Interviewer: The target is a cysteine methyltransferase from Chloroflexota: MPPCPPDRTTWTALSLFERIHLVVACVPPGNVATYGQIAIIACGTIRGARTVGWSLHGLTDAQAEVIPWWRIINAQGRISTSCREHSAELQRQLLEAEGIVFDANGRTSLADYAWPVASEAMFFAQLSST

The starting nanobody, numbered sequentially along its chain: QVQLVESGGGLVQAGGSLRLSCAASGITLSTYTNGWYRQAPGKERELVAGINAIGDTPYYADSVKGRFTISRDNAKNTVYLQMNSLKPEDTAVYYCAALSPRRDGLNYWGQGTQVTVSS

Modelled complex:
């Protein structure tokens, strides 16, 4: 797995979907991030939030095992696939197994669990991890 | 076809230790998020400990931190829960689960093993 953050040469060579996958892979266990948050970092605009969703929907089984797609939720603190109950239930269980708590209304606290990296600048200012 | 079989439960005095095992067949546990859950009579099932496929540090509920340790032996396809310094409040049926990270994957649950901690 590439380091978080990657070097700038690596980042420049990535496609949009590859950037999205790499940024998502950097969200640590016990945190969540919003689709808009990922979009700001990977796409340069919050308007890319739908593209983030489509990129994660298209993951292969092998990618889904190592790219923590379940850590991405909506800006209301809810799982955005709630209209697909089987996917929403799976995502909630995966998050709960990492210590994320949901209330009776299906909402989690972004104040408590949100990944603090909110911009491309903050993303690249992180210490590299291996 | 897929089975998760818990073992290692029983009766123990407060302050004692038990090691729970969850042996899997029909799936490879290392590609799942594995969790130990417990349910006491009249209470909802709660997550106790979790270990994921990515290799992150395991999660522990606050009530068991420092006392319980989750681990996985990939060669034996088995996940463990080492329970030390047991308290009467730990009395419950303990279940292991394998949660698929794949979007449409299936989740699996064991039948449970009873742990009873006497004062």

Designer: Every structure here, and the effect of every substitution, is inferred from computational prediction rather than measured.

Interviewer: The first step is P101L, in the binder's CDR3. The proline rests against target A64, E65 and W70, and its backbone hydrogen-bonds to W69. Tell me if P101L compromises binding.

Designer: Yes, predicted binding is compromised, and the variant has no reliable placement on the target. Proline restricts the backbone, so it may help shape the loop in this sequence. The starting design remains the parent sequence.

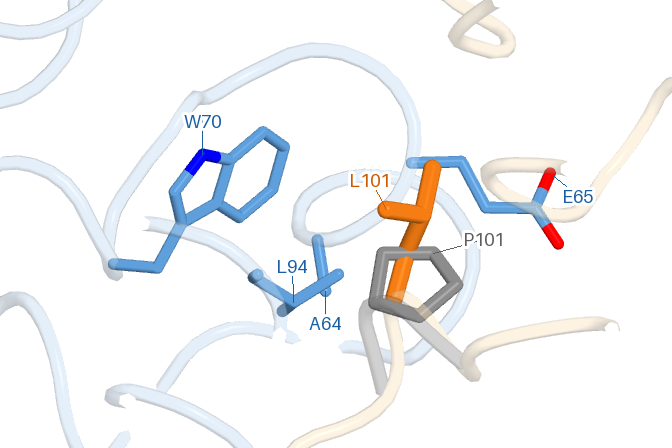
P101L beside target A64, E65, W70 and L94, with the old side chain gray, the new one orange and target residues blue. Each close-up shows one of several predicted models, with close polar atoms joined by dashes; the text counts only contacts that most of the models share.

Interviewer: R103, also in CDR3, only grazes target H57. Indicate whether R103P raises, lowers, or preserves binding.

Designer: It lowers predicted binding sharply, leaving the docking uncertain, so R103 stays. So light a contact hardly explains the loss. Proline removes a backbone NH and may bend the loop unfavorably.

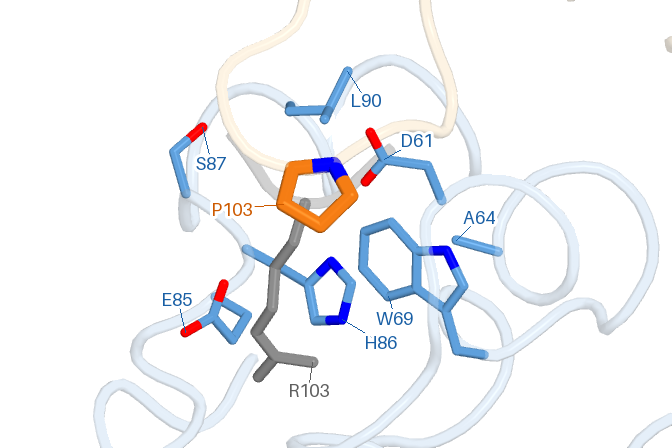
R103P with target D61, A64, W69, E85, H86, S87 and L90.

Interviewer: A53 in CDR2 brushes target E65, while P101 sits against A64, E65 and W70. Will A53R/P101L let the binder engage the target more strongly?

Designer: No, far less strongly in the prediction, with no dependable binding mode. The pair fares worse than P101L alone, so the bulky arginine seems to be a further burden in this background. Neither is kept.

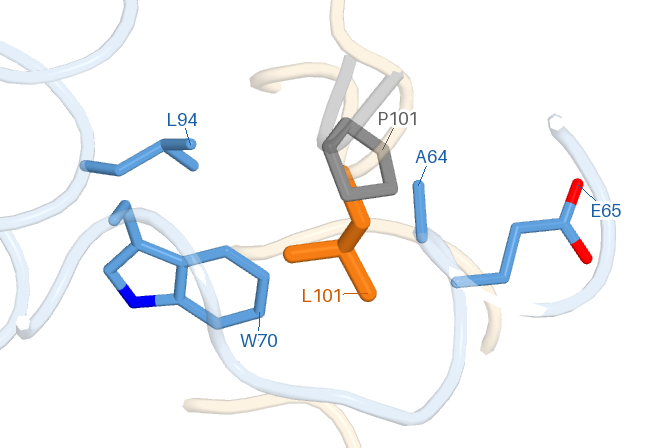
P101L, from the A53R/P101L pair, with target A64, E65, W70 and L94.

Interviewer: T57 in CDR2 has no lasting target contact, and N107 in CDR3 hydrogen-bonds to target Q93. Does T57N/N107S compromise binding?

Designer: Yes, predicted binding falls steeply and the complex is poorly defined. Serine may be too short to reach Q93, but with two changes I can't assign the loss to either. Both are dropped.

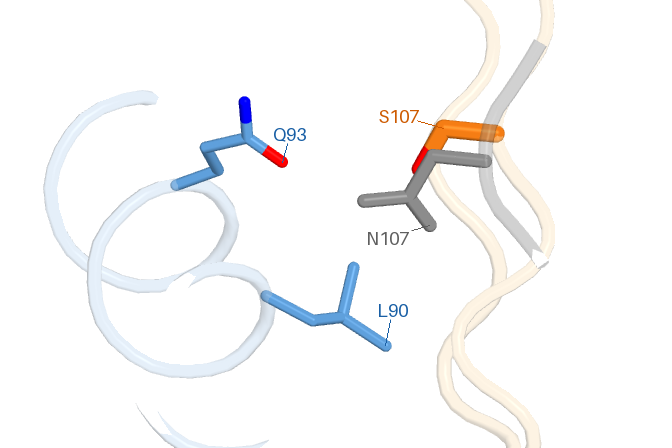
N107S with target L90 and Q93.

Interviewer: D104 in CDR3 lightly touches target H86. Does D104S raise, lower, or preserve binding?

Designer: It roughly preserves predicted binding. The serine hydrogen-bonds to target D61, an acidic partner that aspartate would tend to repel. That brings no clear gain, so the parent sequence keeps D104.

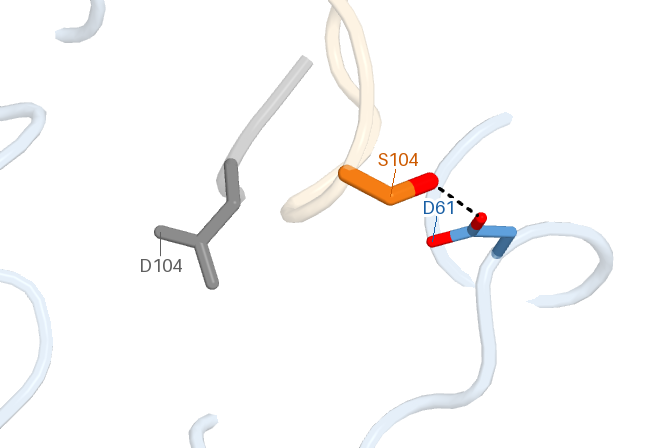
D104S with target D61, the old binder laid onto the new pose.

Interviewer: D56 in CDR2 lies against target P29 and forms a salt bridge with R71, but is also near the like-charged E98. Will D56Q give stronger engagement?

Designer: No, the prediction is much weaker, and the binder finds no convincing position. A neutral amide would ease the repulsion but give up the salt bridge, which probably matters more here. D56 stays.

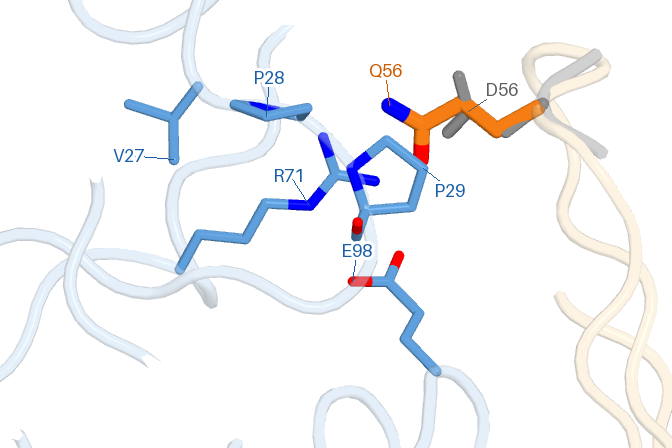
D56Q laid onto the earlier design's pose, with target V27, P28, P29, R71 and E98.

Interviewer: Take P101A/N107L, replacing the proline against target A64, E65 and W70 and the asparagine bonded to Q93. Tell me if it compromises binding.

Designer: It does, severely, in the prediction, and no trustworthy complex emerges. Alanine offers little packing surface and leucine's side chain cannot hydrogen-bond, though either change could be responsible. The pair is discarded.

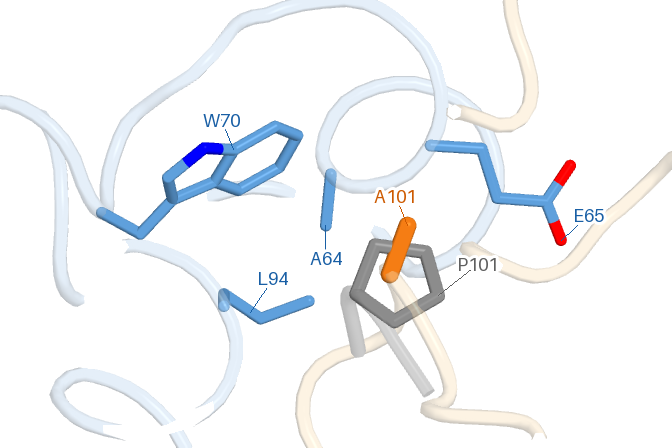
P101A laid onto the earlier design's pose, with target A64, E65, W70 and L94.

Interviewer: At the same positions, with the same starting contacts, does P101L/N107S raise, lower, or preserve binding?

Designer: It raises predicted binding greatly and becomes the parent sequence. L101 keeps the backbone bond to target W69 and nestles against E65, W70 and now L94. S107 merely skims L90. Binder R103 gains packing on W69 and a backbone bond to S87, while G105 gains a backbone bond to H86. In CDR2, I54 leaves target P68, and D56 is no longer close to E98.

Leucine suits the hydrophobic surface of W70 and L94, yet P101L alone is unfavorable. I infer that the smaller residue at 107 lets CDR3 settle into a position where leucine fits.

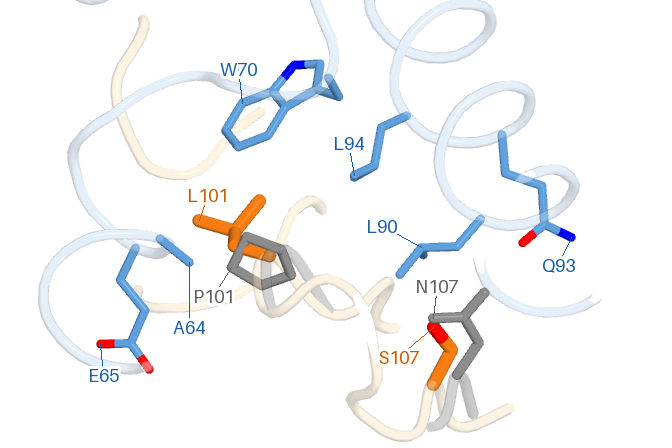
P101L/N107S with target A64, E65, W70, L90, Q93 and L94.

Interviewer: G105 now has that backbone bond to target H86. Will G105S let the binder engage more strongly?

Designer: No, it is predicted to engage far less strongly, without a settled placement. Glycine allows backbone angles that other residues resist, and this turn may need them. G105 is retained.

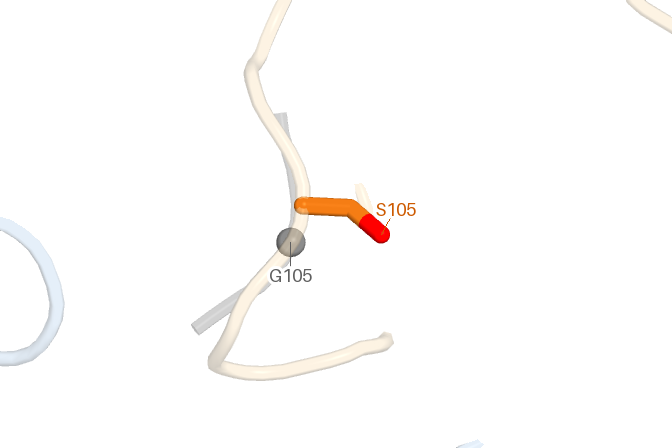
G105S, with no target residue close enough to be drawn.

Interviewer: S100 in CDR3 makes only faint contact with target L90 and L94. Does S100I compromise binding?

Designer: Yes, the predicted loss is large and the docking becomes unreliable. Two leucines look inviting for a hydrophobic residue, but branched isoleucine may crowd the space or distort the loop. S100 stays.

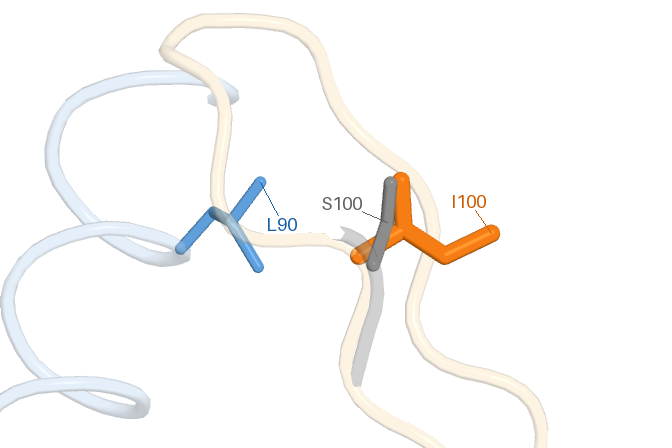
S100I laid onto the earlier design's pose, with target L90.

Interviewer: L101 contacts target E65, W70 and L94, and D104 now has a salt bridge to R84 and a hydrogen bond to S87. Indicate whether L101P/D104S raises, lowers, or preserves binding.

Designer: It lowers predicted binding, so neither is kept. Proline recovers its original contacts but misses L94, and serine just grazes D61. G105 loses its bond to H86. Binder T31 meets E65 again, I54 returns to P68, and D56 is back near E98. The interface seems to slip toward its starting arrangement, though I can't separate the two substitutions.

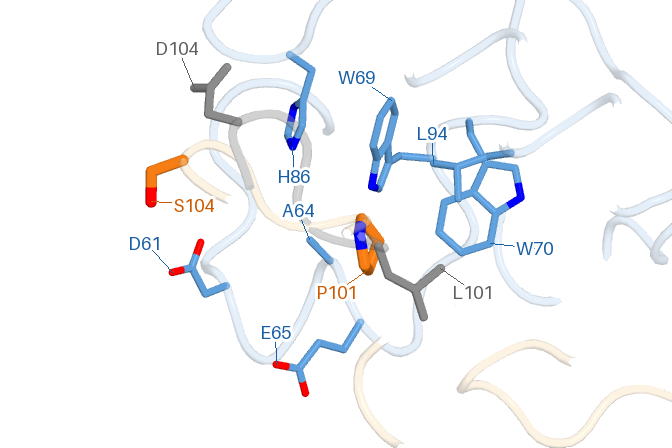
L101P/D104S with target D61, A64, E65, W69, W70, H86 and L94.

Interviewer: L99 in CDR3 leans on target Q93 and L94. R103 lies against H57 and W69, with its backbone bonded to S87. Will L99E/R103N strengthen engagement?

Designer: No, predicted engagement is far weaker, with no well-defined complex. Glutamate puts a charge beside a hydrophobic residue, and asparagine has less reach along W69. Either could hurt, and both are dropped.

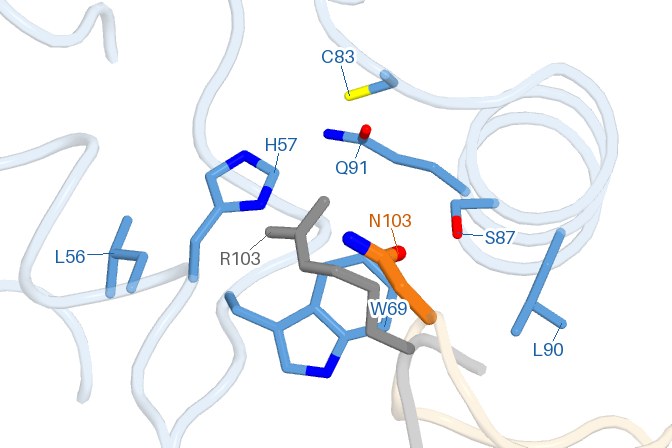
R103N laid onto the earlier design's pose, with target L56, H57, W69, C83, S87, L90 and Q91.

Interviewer: Tell me if L101Y, replacing the leucine among target E65, W70 and L94, compromises binding.

Designer: Yes, heavily, according to the prediction, which cannot place the binder with confidence. Tyrosine's rigid ring and hydroxyl are probably too much for the space that leucine fills. L101 stays.

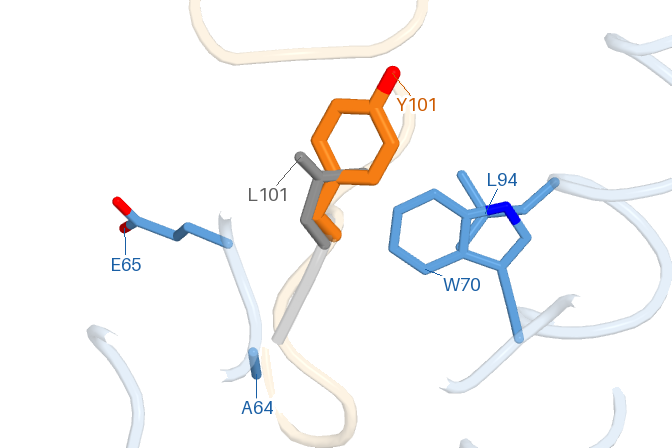
L101Y with target A64, E65, W70 and L94.

Interviewer: R103K keeps the positive charge at the position touching target H57, W69 and S87. Does it raise, lower, or preserve binding?

Designer: It lowers predicted binding a great deal. Lysine keeps the W69 packing and the backbone bond to S87, and trades H57 for a hydrogen bond to the backbone of target L56. Those contacts don't explain so large a drop, but charge alone is apparently not enough. The parent sequence keeps arginine.

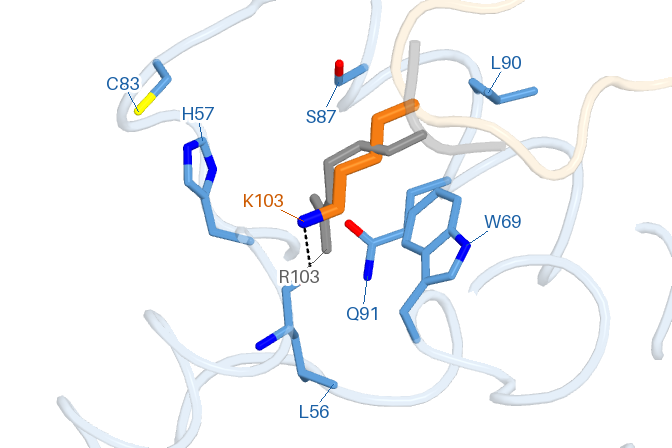
R103K with target L56, H57, W69, C83, S87, L90 and Q91.

Interviewer: In the current parent sequence, A53 has no persistent target contact. Will A53R let the binder engage more strongly?

Designer: Yes, more strongly in the prediction, and it joins L101 and S107 in the parent sequence. Arginine reaches the backbone of target E65 and donates a hydrogen bond, while binder S100 now sits against L90. This variant differs from the unfavorable A53R/P101L only by N107S, so arginine's benefit seems to depend on how CDR3 is seated.

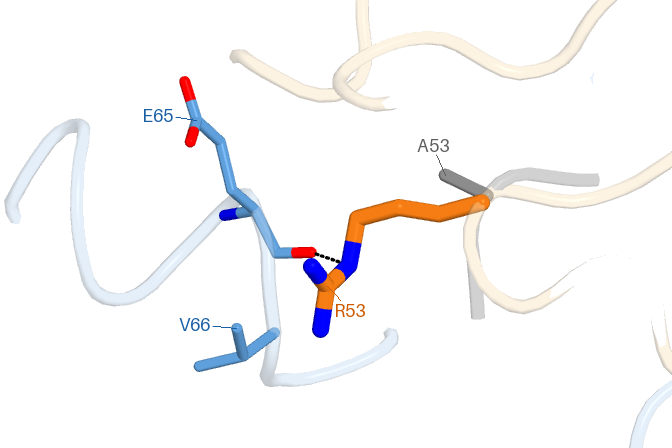
A53R with target E65 and V66.

Interviewer: With R53 in place, L101 still touches target E65, W70 and L94, and D104 still bonds to R84 and S87. Does L101P/D104S compromise binding here?

Designer: Yes, and this time the predicted loss is large. Proline retains only W70 and the backbone bond to W69, while serine bonds to D61. R53 gains packing against E65, but S100 leaves L90, and the backbone bonds from R103 to S87 and G105 to H86 disappear. R53 apparently cannot make up for a loosened CDR3, so the pair is set aside.

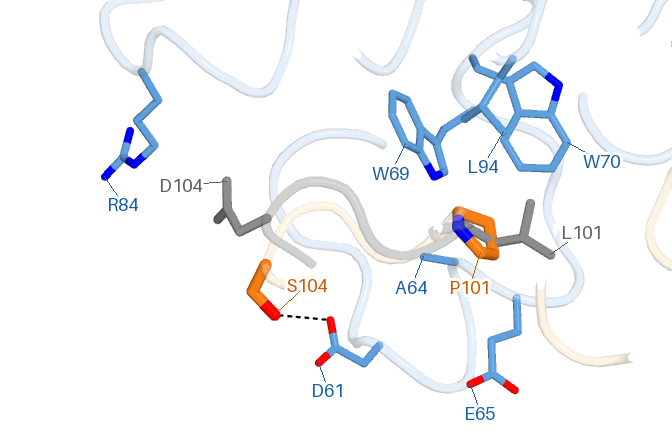
L101P/D104S with target D61, A64, E65, W69, W70, R84 and L94.

Interviewer: R103 rests on target W69, with its backbone bonded to S87. Indicate whether R103I raises, lowers, or preserves binding.

Designer: It lowers predicted binding. Isoleucine still contacts W69, but the backbone bond goes, as do D104's bond to S87 and S100's contact with L90. Arginine may help position its neighbors as well as cover the tryptophan, and it stays.

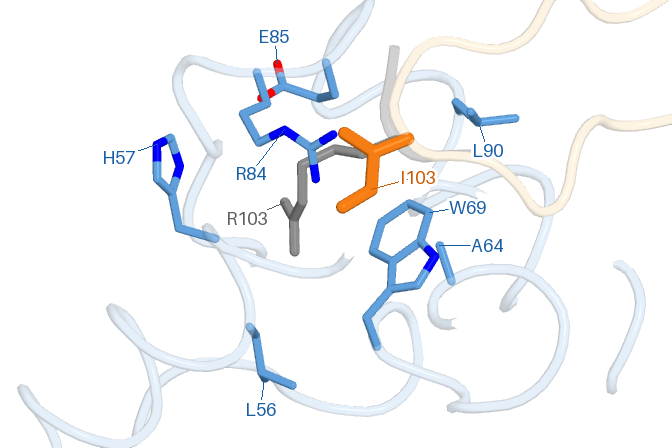
R103I with target L56, H57, A64, W69, R84, E85 and L90.

Interviewer: Y59 in CDR2 lies across target A97, E98 and G99. R102 in CDR3 touches D61 and forms a salt bridge with E65. Will Y59K/R102S give stronger engagement?

Designer: No, predicted engagement is weaker. Lysine contacts P29 and E98, and serine hydrogen-bonds to D61. Binder Y37 gains a bond to the backbone of Q93, but S100 loses L90 and D104 loses S87. Giving up the broad aromatic contact, the salt bridge, or both probably outweighs the new bonds. Neither is kept.

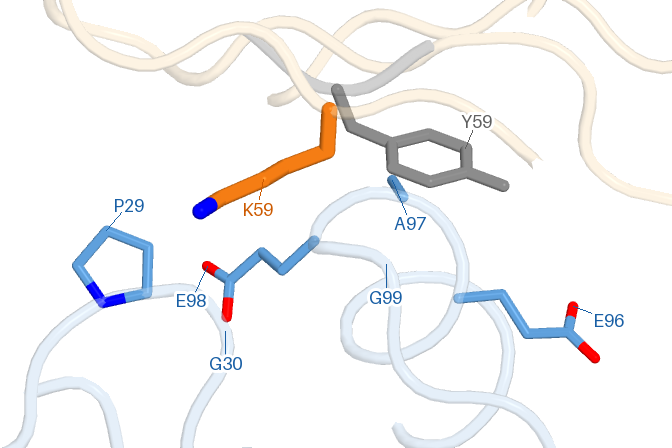
Y59K with target P29, G30, E96, A97, E98 and G99.

Interviewer: Which design comes out best overall?

Designer: A53R/P101L/N107S, with a confidently modelled interface and far better predicted binding than the start: QVQLVESGGGLVQAGGSLRLSCAASGITLSTYTNGWYRQAPGKERELVAGINRIGDTPYYADSVKGRFTISRDNAKNTVYLQMNSLKPEDTAVYYCAALSLRRDGLSYWGQGTQVTVSS

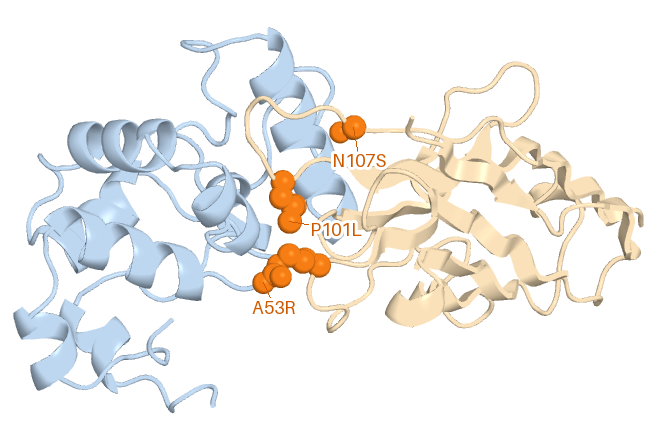
The whole final complex, with the target pale blue, the binder pale orange and the side chains that differ from the start as orange spheres.

Interviewer: What does this target want from a binder?

Designer: The predictions favor an interface carried by CDR3 on a largely helical site. They favor leucine at binder 101 against target W70 and L94, provided it comes with serine at 107. Around it sit hydrophobic L99 against Q93 and L94, small S100 by L90, and R102 pairing with E65. Arginine at 103 covers W69, acidic D104 pairs with R84, and glycine at 105 bonds through its backbone to H86.

Outside CDR3, binder T33 touches target L94, framework L47 meets E96 and A97, and aromatic Y59 spans A97 to G99. Long, hydrogen-bonding R53 helps once L101 and S107 are both present. The support for L99, R102, D104 and Y59 is less direct, since their unfavorable replacements come only in pairs.

The predictions disfavor isoleucine at 100, tyrosine at 101, serine at 105, and proline, lysine or isoleucine at 103, as well as neutralizing D56 in the starting design. They also caution against judging a substitution in only one background, since the same side chain can hurt or help depending on the rest of the binder.